# Mutational analysis of a nanobody designed against BolA-like protein 3

The target was BolA-like protein 3 from Heterotrichida, with the sequence: MALRIFRLVRSFSIELRVIEKIKKNLDDNAKIDVVDLSGGCGAMLQIKVSSDKFKGLTVVQQHRLVNKCIEGEDLHGFRLETSSLS

The starting nanobody, numbered sequentially along its chain, was: QVQLVESGGGLVQAGASLRLSCAASGSISSGSIVVVGWYRQAPGKQRELVAAIAVEYGLTNYADSVKGRFTISRDRAKNMVYLQMNSLKPEDTAVYYCNFQSKRGSSEYESWGQGTQVTVSS

Backbone model:
């Protein structure tokens, strides 16, 4: 039954699934903000990620890491902003 | 561990409003995904989700039967989660439970409150 409870988190919303995947696959300590720009449909997301894993990487490299984390989600569109944690 | 204290239940007439509160205390690992929710159980029925909020992110989820009538919110400074219940119906009569879920990595944690009775008379 513990996994049933965790499945509520996974089925909660596309935004929370994206957050969970980034924490799991990139950096559990990442600071993440996900906003649905499509009025609740989940068709267009703005994704902001700050992580120490981005140190020394170009913006393109940072975006590739995030894309890899979420490539399994059926996202129609999204905008990425990435930065190192301060 | 996390302890939950519910309040705000009572007996009201149909059409009235109530606000349930859930106070959380204890320690949570930094960076955890935390979901606090309200579940309810009427006699002879299974416990069902009413509303939930992903606390750090403000993301919400509602059962279809309460959309437009109930609003879940949080006050992060006070470690409180609220359920504003408007336009109450006799069908909303149940024991309402606060539920806390968190995940960090592979670690998962859940806690339940003791429940608060909501009774809506016609």
């Amino acid at each position: 039954m513990a996994l049933r409870i965790f499945r509520l988190v996974r089925s909660f919303s596309i935004e929370l699934r994206v957050i969970e995947k980034i924490k799991k696959n990139l950096d559990d300590n990442a600071k993440i903000d996900v906003v649905d720009l499509s009025g609740g449909c989940g068709a267009m997301l703005q994704i902001k990620v700050s992580s120490d894993k981005f140190k020394g990487l170009t913006v393109v490299q940072q975006h590739r890491l995030v894309n890899k984390c979420i490539e399994g989600e059926d996202l129609h569109g999204f905008r990425l902003e990435t930065s190192s944690l301060s | 561990q996390v302890q939950l204290v519910e309040s705000g239940g009572g007996l009201v007439q149909a059409g009235a409003s109530l606000r349930l509160s859930c106070a959380a205390s204890g320690s949570i690992s930094s960076g955890s995904i935390v979901v606090v929710g309200w579940y309810r159980q009427a006699p002879g029925k299974q416990r069902e989700l009413v509303a939930a909020i992903a606390v750090e992110y403000g993301l919400t989820n509602y059962a279809d039967s309460v959309k437009g009538r109930f609003t879940i919110s949080r006050d992060r400074a006070k470690n409180m989660v609220y359920l504003q219940m408007n336009s109450l119906k006799p069908e909303d009569t149940a024991v309402y439970y606060c539920n806390f879920q968190s995940k960090r990595g592979s670690s998962e944690y859940e806690s339940w409150g003791q429940g608060t009775q909501v009774t809506v008379s016609s």

All structures and changes in binding were predicted by computation, and none was confirmed by measurement.

1. With Y57Q and E110W, the binder was predicted to bind the target far less readily. Its Y57 (CDR2) had rested against target I19, and its E110 (CDR3) against target I5. The candidate could not be placed reliably on the target, so the effects of losing one aromatic ring and adding another could not be separated.

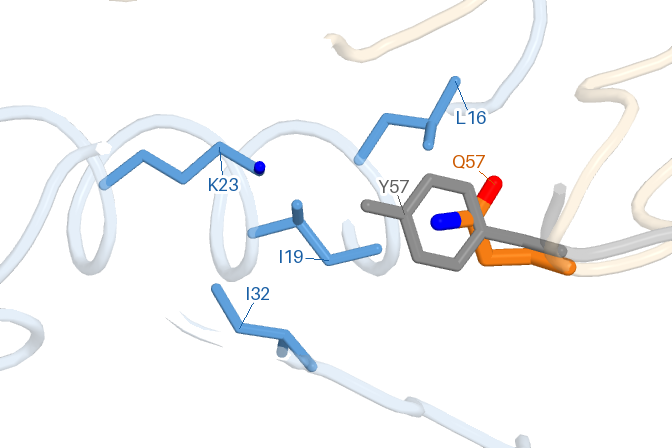
Y57Q near target L16, I19, K23 and I32, with the old side chain gray, the new one orange and target residues blue. Here and below, any dashes link polar atoms that lie close in one sampled model; the text goes by what most predictions agree on, which may be fewer bonds.

2. Y57F amounted to a downgrade in predicted binding. Phenylalanine kept the ring that had met target I19, yet the binder's position became uncertain. The tyrosine hydroxyl therefore seemed to matter, although the contacts did not show why.

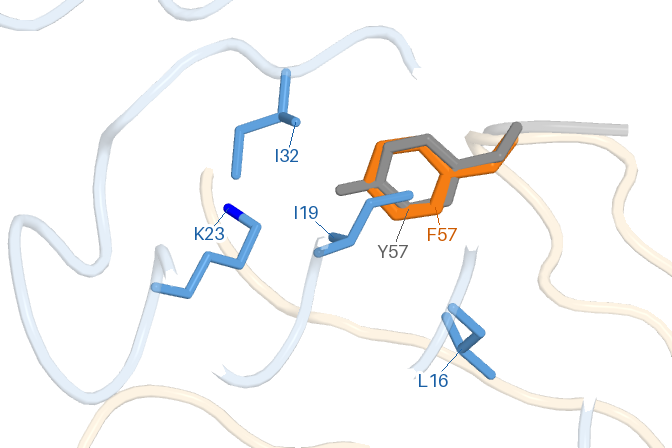
Y57F near target L16, I19, K23 and I32.

3. Once I33T and Y57H were introduced, binding was expected to fall sharply relative to the working design. Binder I33 (CDR1) had lain against target E20 and K23, and Y57 against target I19. Both replacements offered less nonpolar surface, a possible reason why no dependable complex emerged.

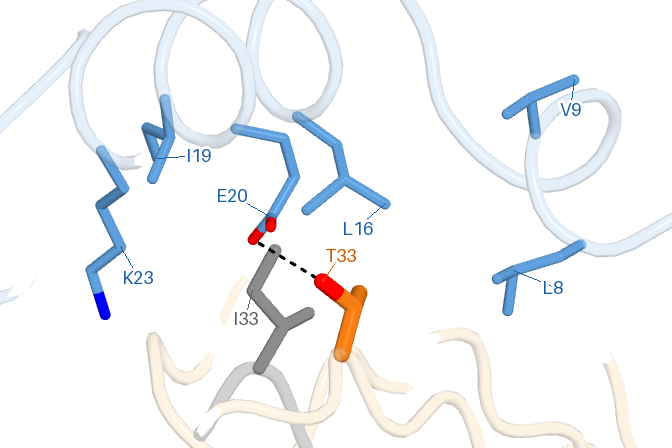
I33T near target L8, V9, L16, I19, E20 and K23.

4. Carrying L59N and N61F, the binder was modelled as binding much less readily. In CDR2, L59 had touched target F12, E15 and L16, while N61 had contacted F12 and hydrogen-bonded to its backbone. The binding mode was unresolved, but asparagine would cover nonpolar residues poorly, and a phenylalanine side chain could not make that bond.

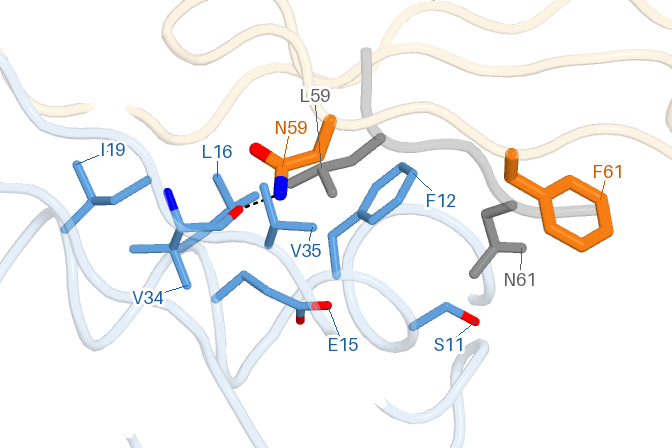
L59N and N61F near target S11, F12, E15, L16 and I19.

5. Y57S with N61S represented a large downgrade in computed binding. The shorter serines may have fallen short of target I19 and F12, which the original residues had reached. No trustworthy arrangement was found, and neither mutation could be blamed individually.

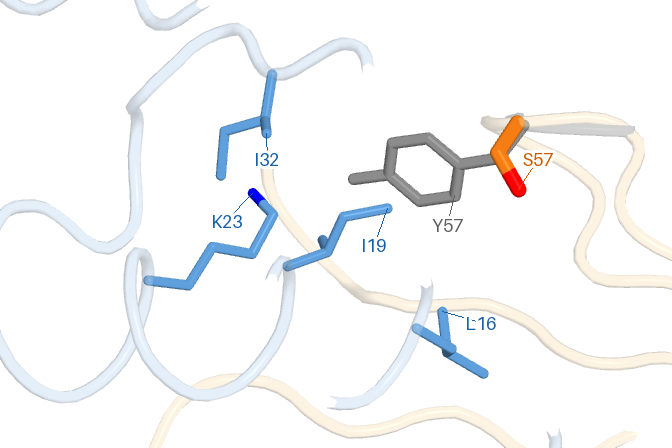
Y57S, laid onto the earlier design's pose, near target L16, I19, K23 and I32.

6. After I33W, binding was expected to drop far below that of the working design. The candidate had no well-defined position on the target. The indole was plausibly too bulky for the space that isoleucine had occupied beside target E20 and K23.

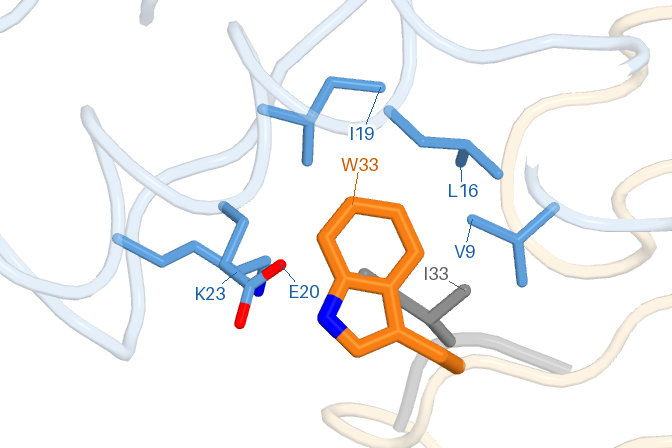
I33W near target V9, L16, I19, E20 and K23.

7. Given I33L and E108G, the binder was predicted to bind more readily. L33 retained the contacts with target E20 and K23 and also reached F6, whereas G108 gave up the glutamate's contact with F6 and only grazed I5. Binder Q101 gained a hydrogen bond to the backbone of target I5. Against this, binder A54 left target F12, N61 lost its backbone hydrogen bond, and K103 approached the like-charged target K24. Leucine's different branching may have suited the site, but the credit belonged to the pair, and both entered the working design.

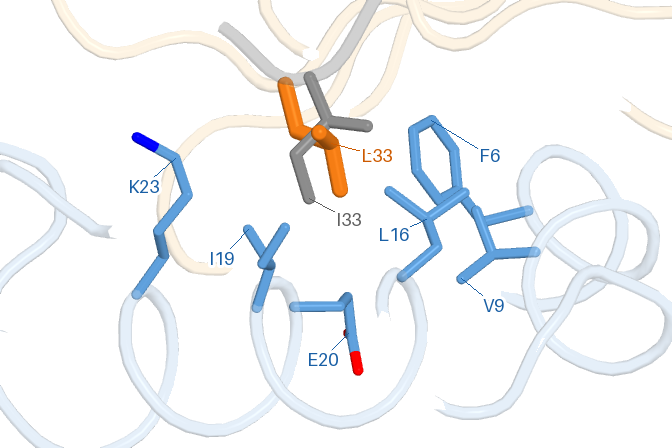
I33L near target F6, V9, L16, I19, E20 and K23.

8. N99R with Q101N was a severe downgrade in predicted binding. In CDR3, N99 had made no consistent target contact, while Q101 had lain against target I5 and F6 and bonded to the I5 backbone. The complex could not be modelled with confidence, leaving open whether the bulky new cation or the shortened amide was responsible.

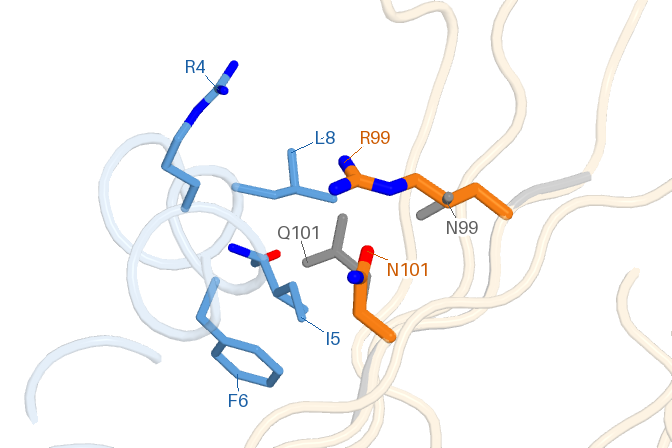
Q101N and N99R, laid onto the earlier design's pose, near target R4, I5, F6 and L8.

9. With L59K and S106G in place, binding was expected to decrease greatly, and no reliable placement resulted. Binder S106 (CDR3) had only brushed target A2, whereas L59 had covered F12, E15 and L16. As with the earlier asparagine, a polar group may have suited this largely nonpolar patch poorly, although neither replacement of L59 was tested alone.

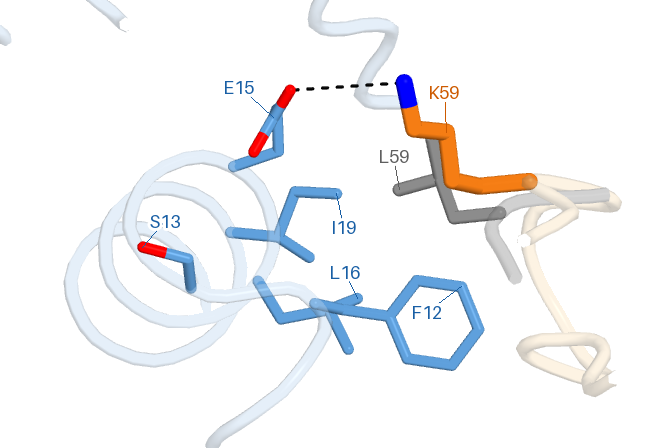
L59K near target F12, S13, E15, L16 and I19.

10. Bearing A52M and S102D, the binder was computed to bind far less readily. Its A52 (CDR2) had sat against target L8 and F12, and S102 (CDR3) had scarcely met F6. Methionine might have crowded a snug site, or aspartate might have been unwelcome near an aromatic ring; the uncertain model could not distinguish these explanations.

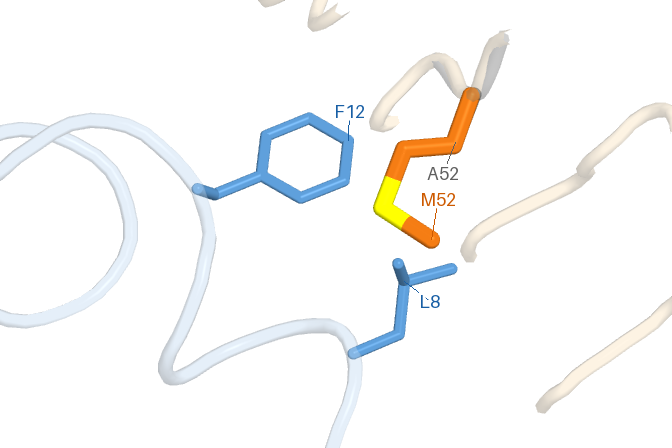
A52M, laid onto the earlier design's pose, near target L8 and F12.

11. K103P with E110L counted as a major downgrade in modelled binding, with no convincing complex. Binder K103 (CDR3) had contacted target F6 and formed a salt bridge with E20, while E110 had rested on target I5. Proline could not supply that charge and would restrict the loop, although leucine may also have contributed.

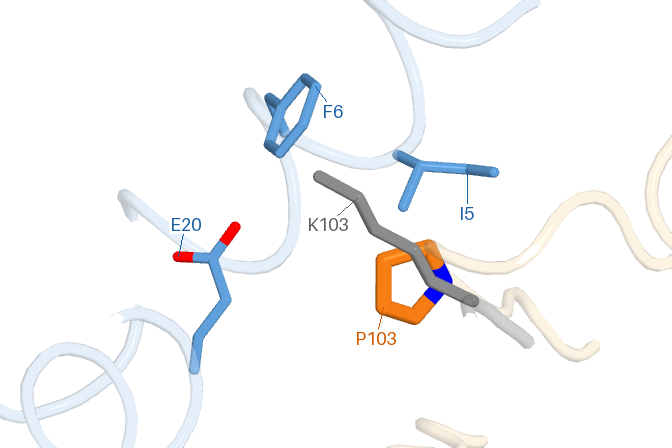
K103P near target I5, F6 and E20.

12. Once V35I and A54G were made, binding was expected to be much weaker than in the working design. Binder V35 (CDR1) had met target F6, L8 and F12, and A54 (CDR2) had met L16. The candidate added a carbon at the first site and removed the side chain at the second, and its unresolved binding mode implicated neither in particular.

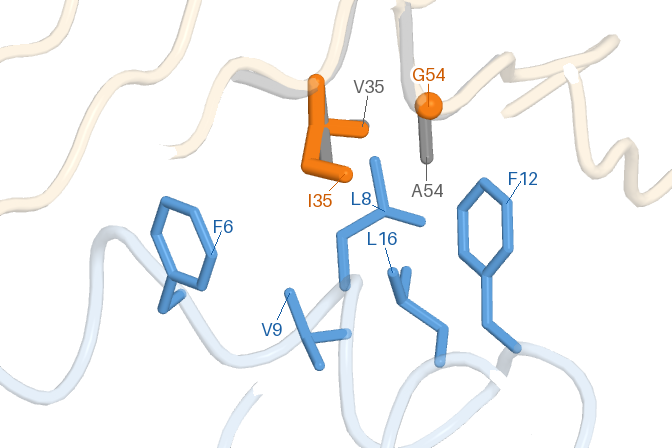
V35I and A54G, laid onto the earlier design's pose, near target F6, L8, V9, F12 and L16.

13. With G105S, the binder was predicted to bind much less readily. The backbone of G105 (CDR3) had hydrogen-bonded to target D28, and the candidate could not be positioned with any certainty. That bond may have depended on a loop conformation, or a closeness of approach, that glycine allowed and serine did not.

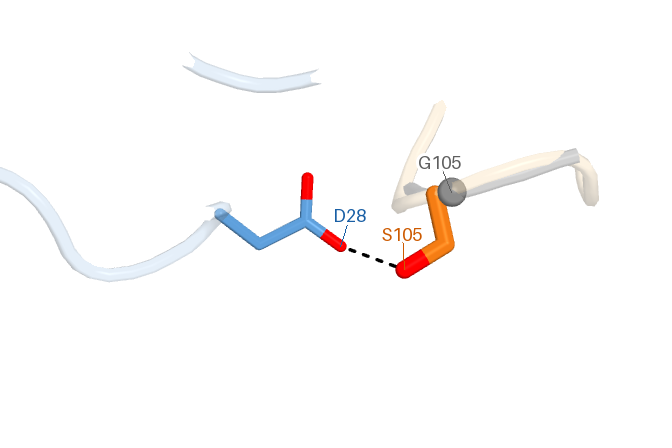
G105S near target D28.

14. A54N with G108V was a steep downgrade in expected binding and yielded no dependable structure of the complex. Binder A54 had touched target L16, and G108 had skimmed I5. A polar amide beside leucine, or a branched residue stiffening CDR3, could each have accounted for the result.

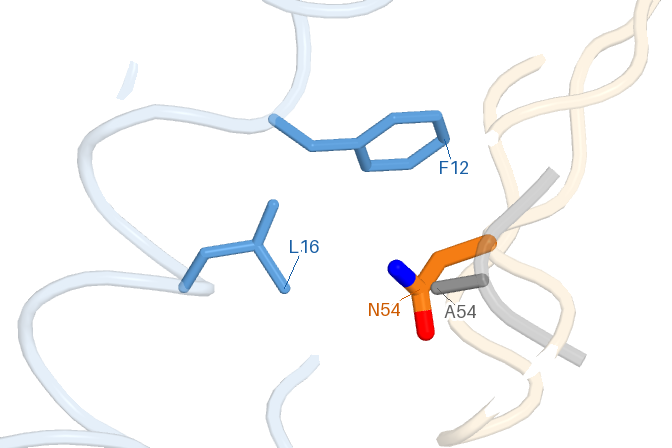
A54N near target F12 and L16.

15. Following L33F, binding was expected to decline markedly, and the binder's placement was again doubtful. L33 had fitted against target F6, E20 and K23. Together with the tryptophan result, this suggested that the site accommodated a medium aliphatic side chain better than an aromatic ring.

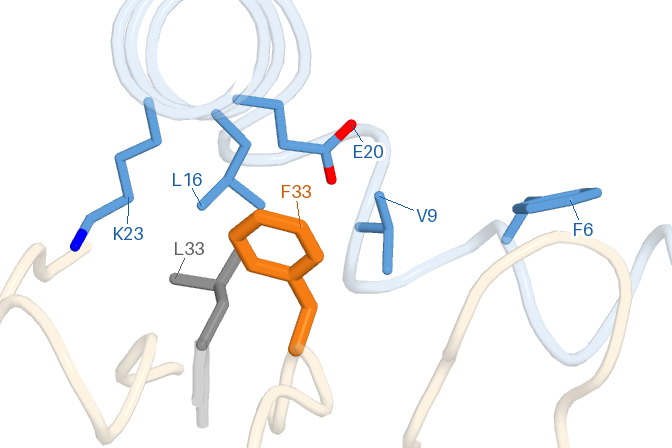
L33F near target F6, V9, L16, E20 and K23.

16. With Q101N alone, the binder was predicted to bind more readily. The shorter amide gave up the backbone hydrogen bond to target I5 and the contact with F6, but stayed against I5 and reached L8. Binder N61 gained contact with target S11, and K103 no longer lay near target K24. A closer fit and reduced repulsion may have outweighed the lost bond. The mutation joined the working design, and its result pointed to N99R as the liability in candidate 8.

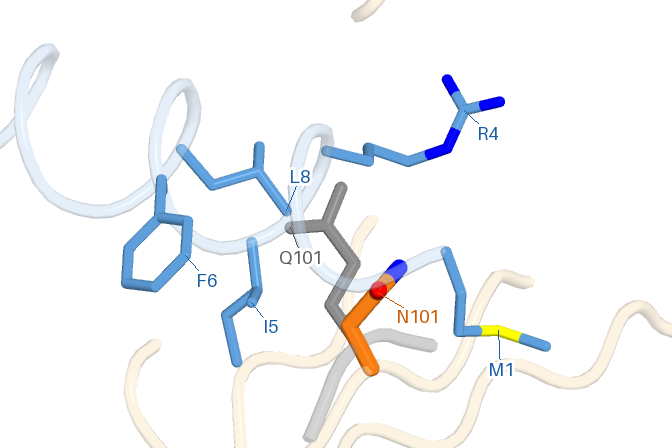
Q101N near target M1, R4, I5, F6 and L8.

17. V35I with I53V proved an upgrade in predicted binding. Binder V35 had by then contacted target L8 and F12; isoleucine kept both and extended to I5. Position 53 (CDR2) made only glancing contact with target F12 before and after. Fuller nonpolar packing was a plausible cause, though V35I was never isolated. Its poor showing in candidate 12 may have reflected A54G or the different background. Both new mutations were carried forward.

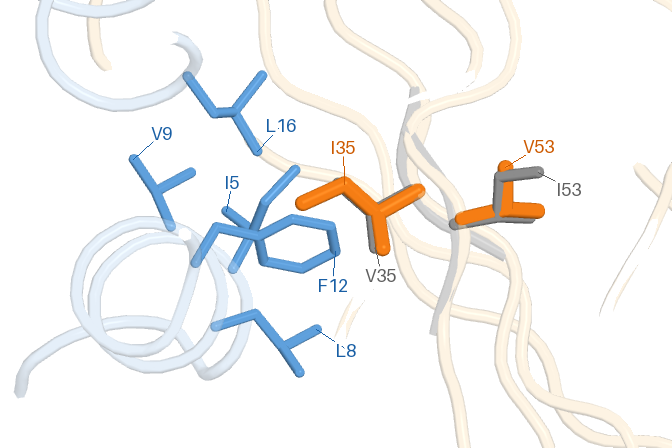
V35I and I53V near target I5, L8, V9, F12 and L16.

18. Once G31D and A54I were introduced, binding was expected to fall well below that of the working design. Binder G31 (CDR1) had hydrogen-bonded through its backbone to target K23, but aspartate held no lasting contact. I54 added target F12 to the alanine's contact with L16, and the binder shifted. Its Y57 gained contact with target L16 and a backbone hydrogen bond with target V34, and its R74 formed a salt bridge with target D33. However, binder L33 left target E20 and K23, and the salt bridge from K103 to E20 broke. The new interactions apparently did not compensate for these losses.

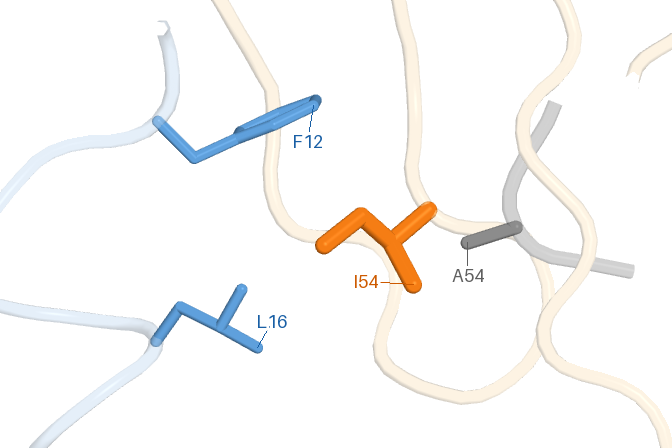
A54I near target F12 and L16.

The best design overall was candidate 17, which carried I33L, V35I, I53V, Q101N and E108G. It was predicted to bind far better than the starting nanobody, with a confidently modelled interface.

Its sequence was: QVQLVESGGGLVQAGASLRLSCAASGSISSGSLVIVGWYRQAPGKQRELVAAVAVEYGLTNYADSVKGRFTISRDRAKNMVYLQMNSLKPEDTAVYYCNFNSKRGSSGYESWGQGTQVTVSS

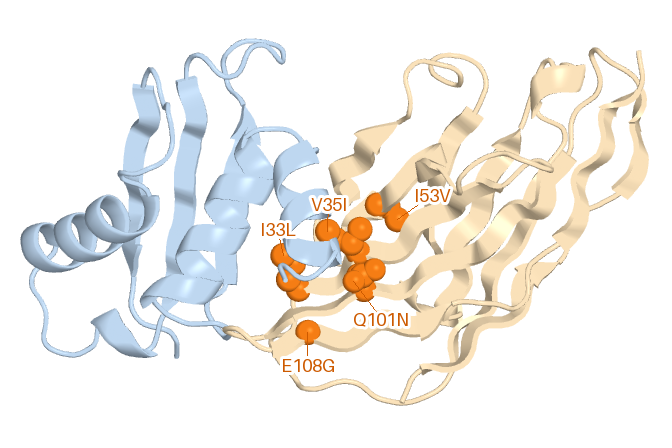
The final complex, with the target pale blue, the binder pale orange and side chains that differ from the start as orange spheres.

The predictions favored a binder that covered the target's nonpolar I5, L8, F12 and L16 with closely fitting side chains: isoleucine at binder position 35, leucine at 59, alanine at 52 and 54, and a short asparagine at 101. Framework L49 added contact with target L8. Tyrosine was preferred at binder position 57, against target I19 and I32, and leucine at 33, against target E20 and K23.

Polar contacts completed the favored interface. Binder K103 and E110 formed salt bridges with target E20 and R4, respectively, and framework W112 also lay against R4. Binder N61 and R104 hydrogen-bonded to target S11 and N29, and the backbones of G31 and G105 to target K23 and D28.

The clearest changes to avoid, each predicted to weaken binding on its own, were aromatic residues at binder position 33, removal of the Y57 hydroxyl and serine in place of G105. Paired mutations argued more tentatively against arginine at 99, polar residues at 59, replacing either alanine at 52 or 54, and giving up the salt bridge to target E20.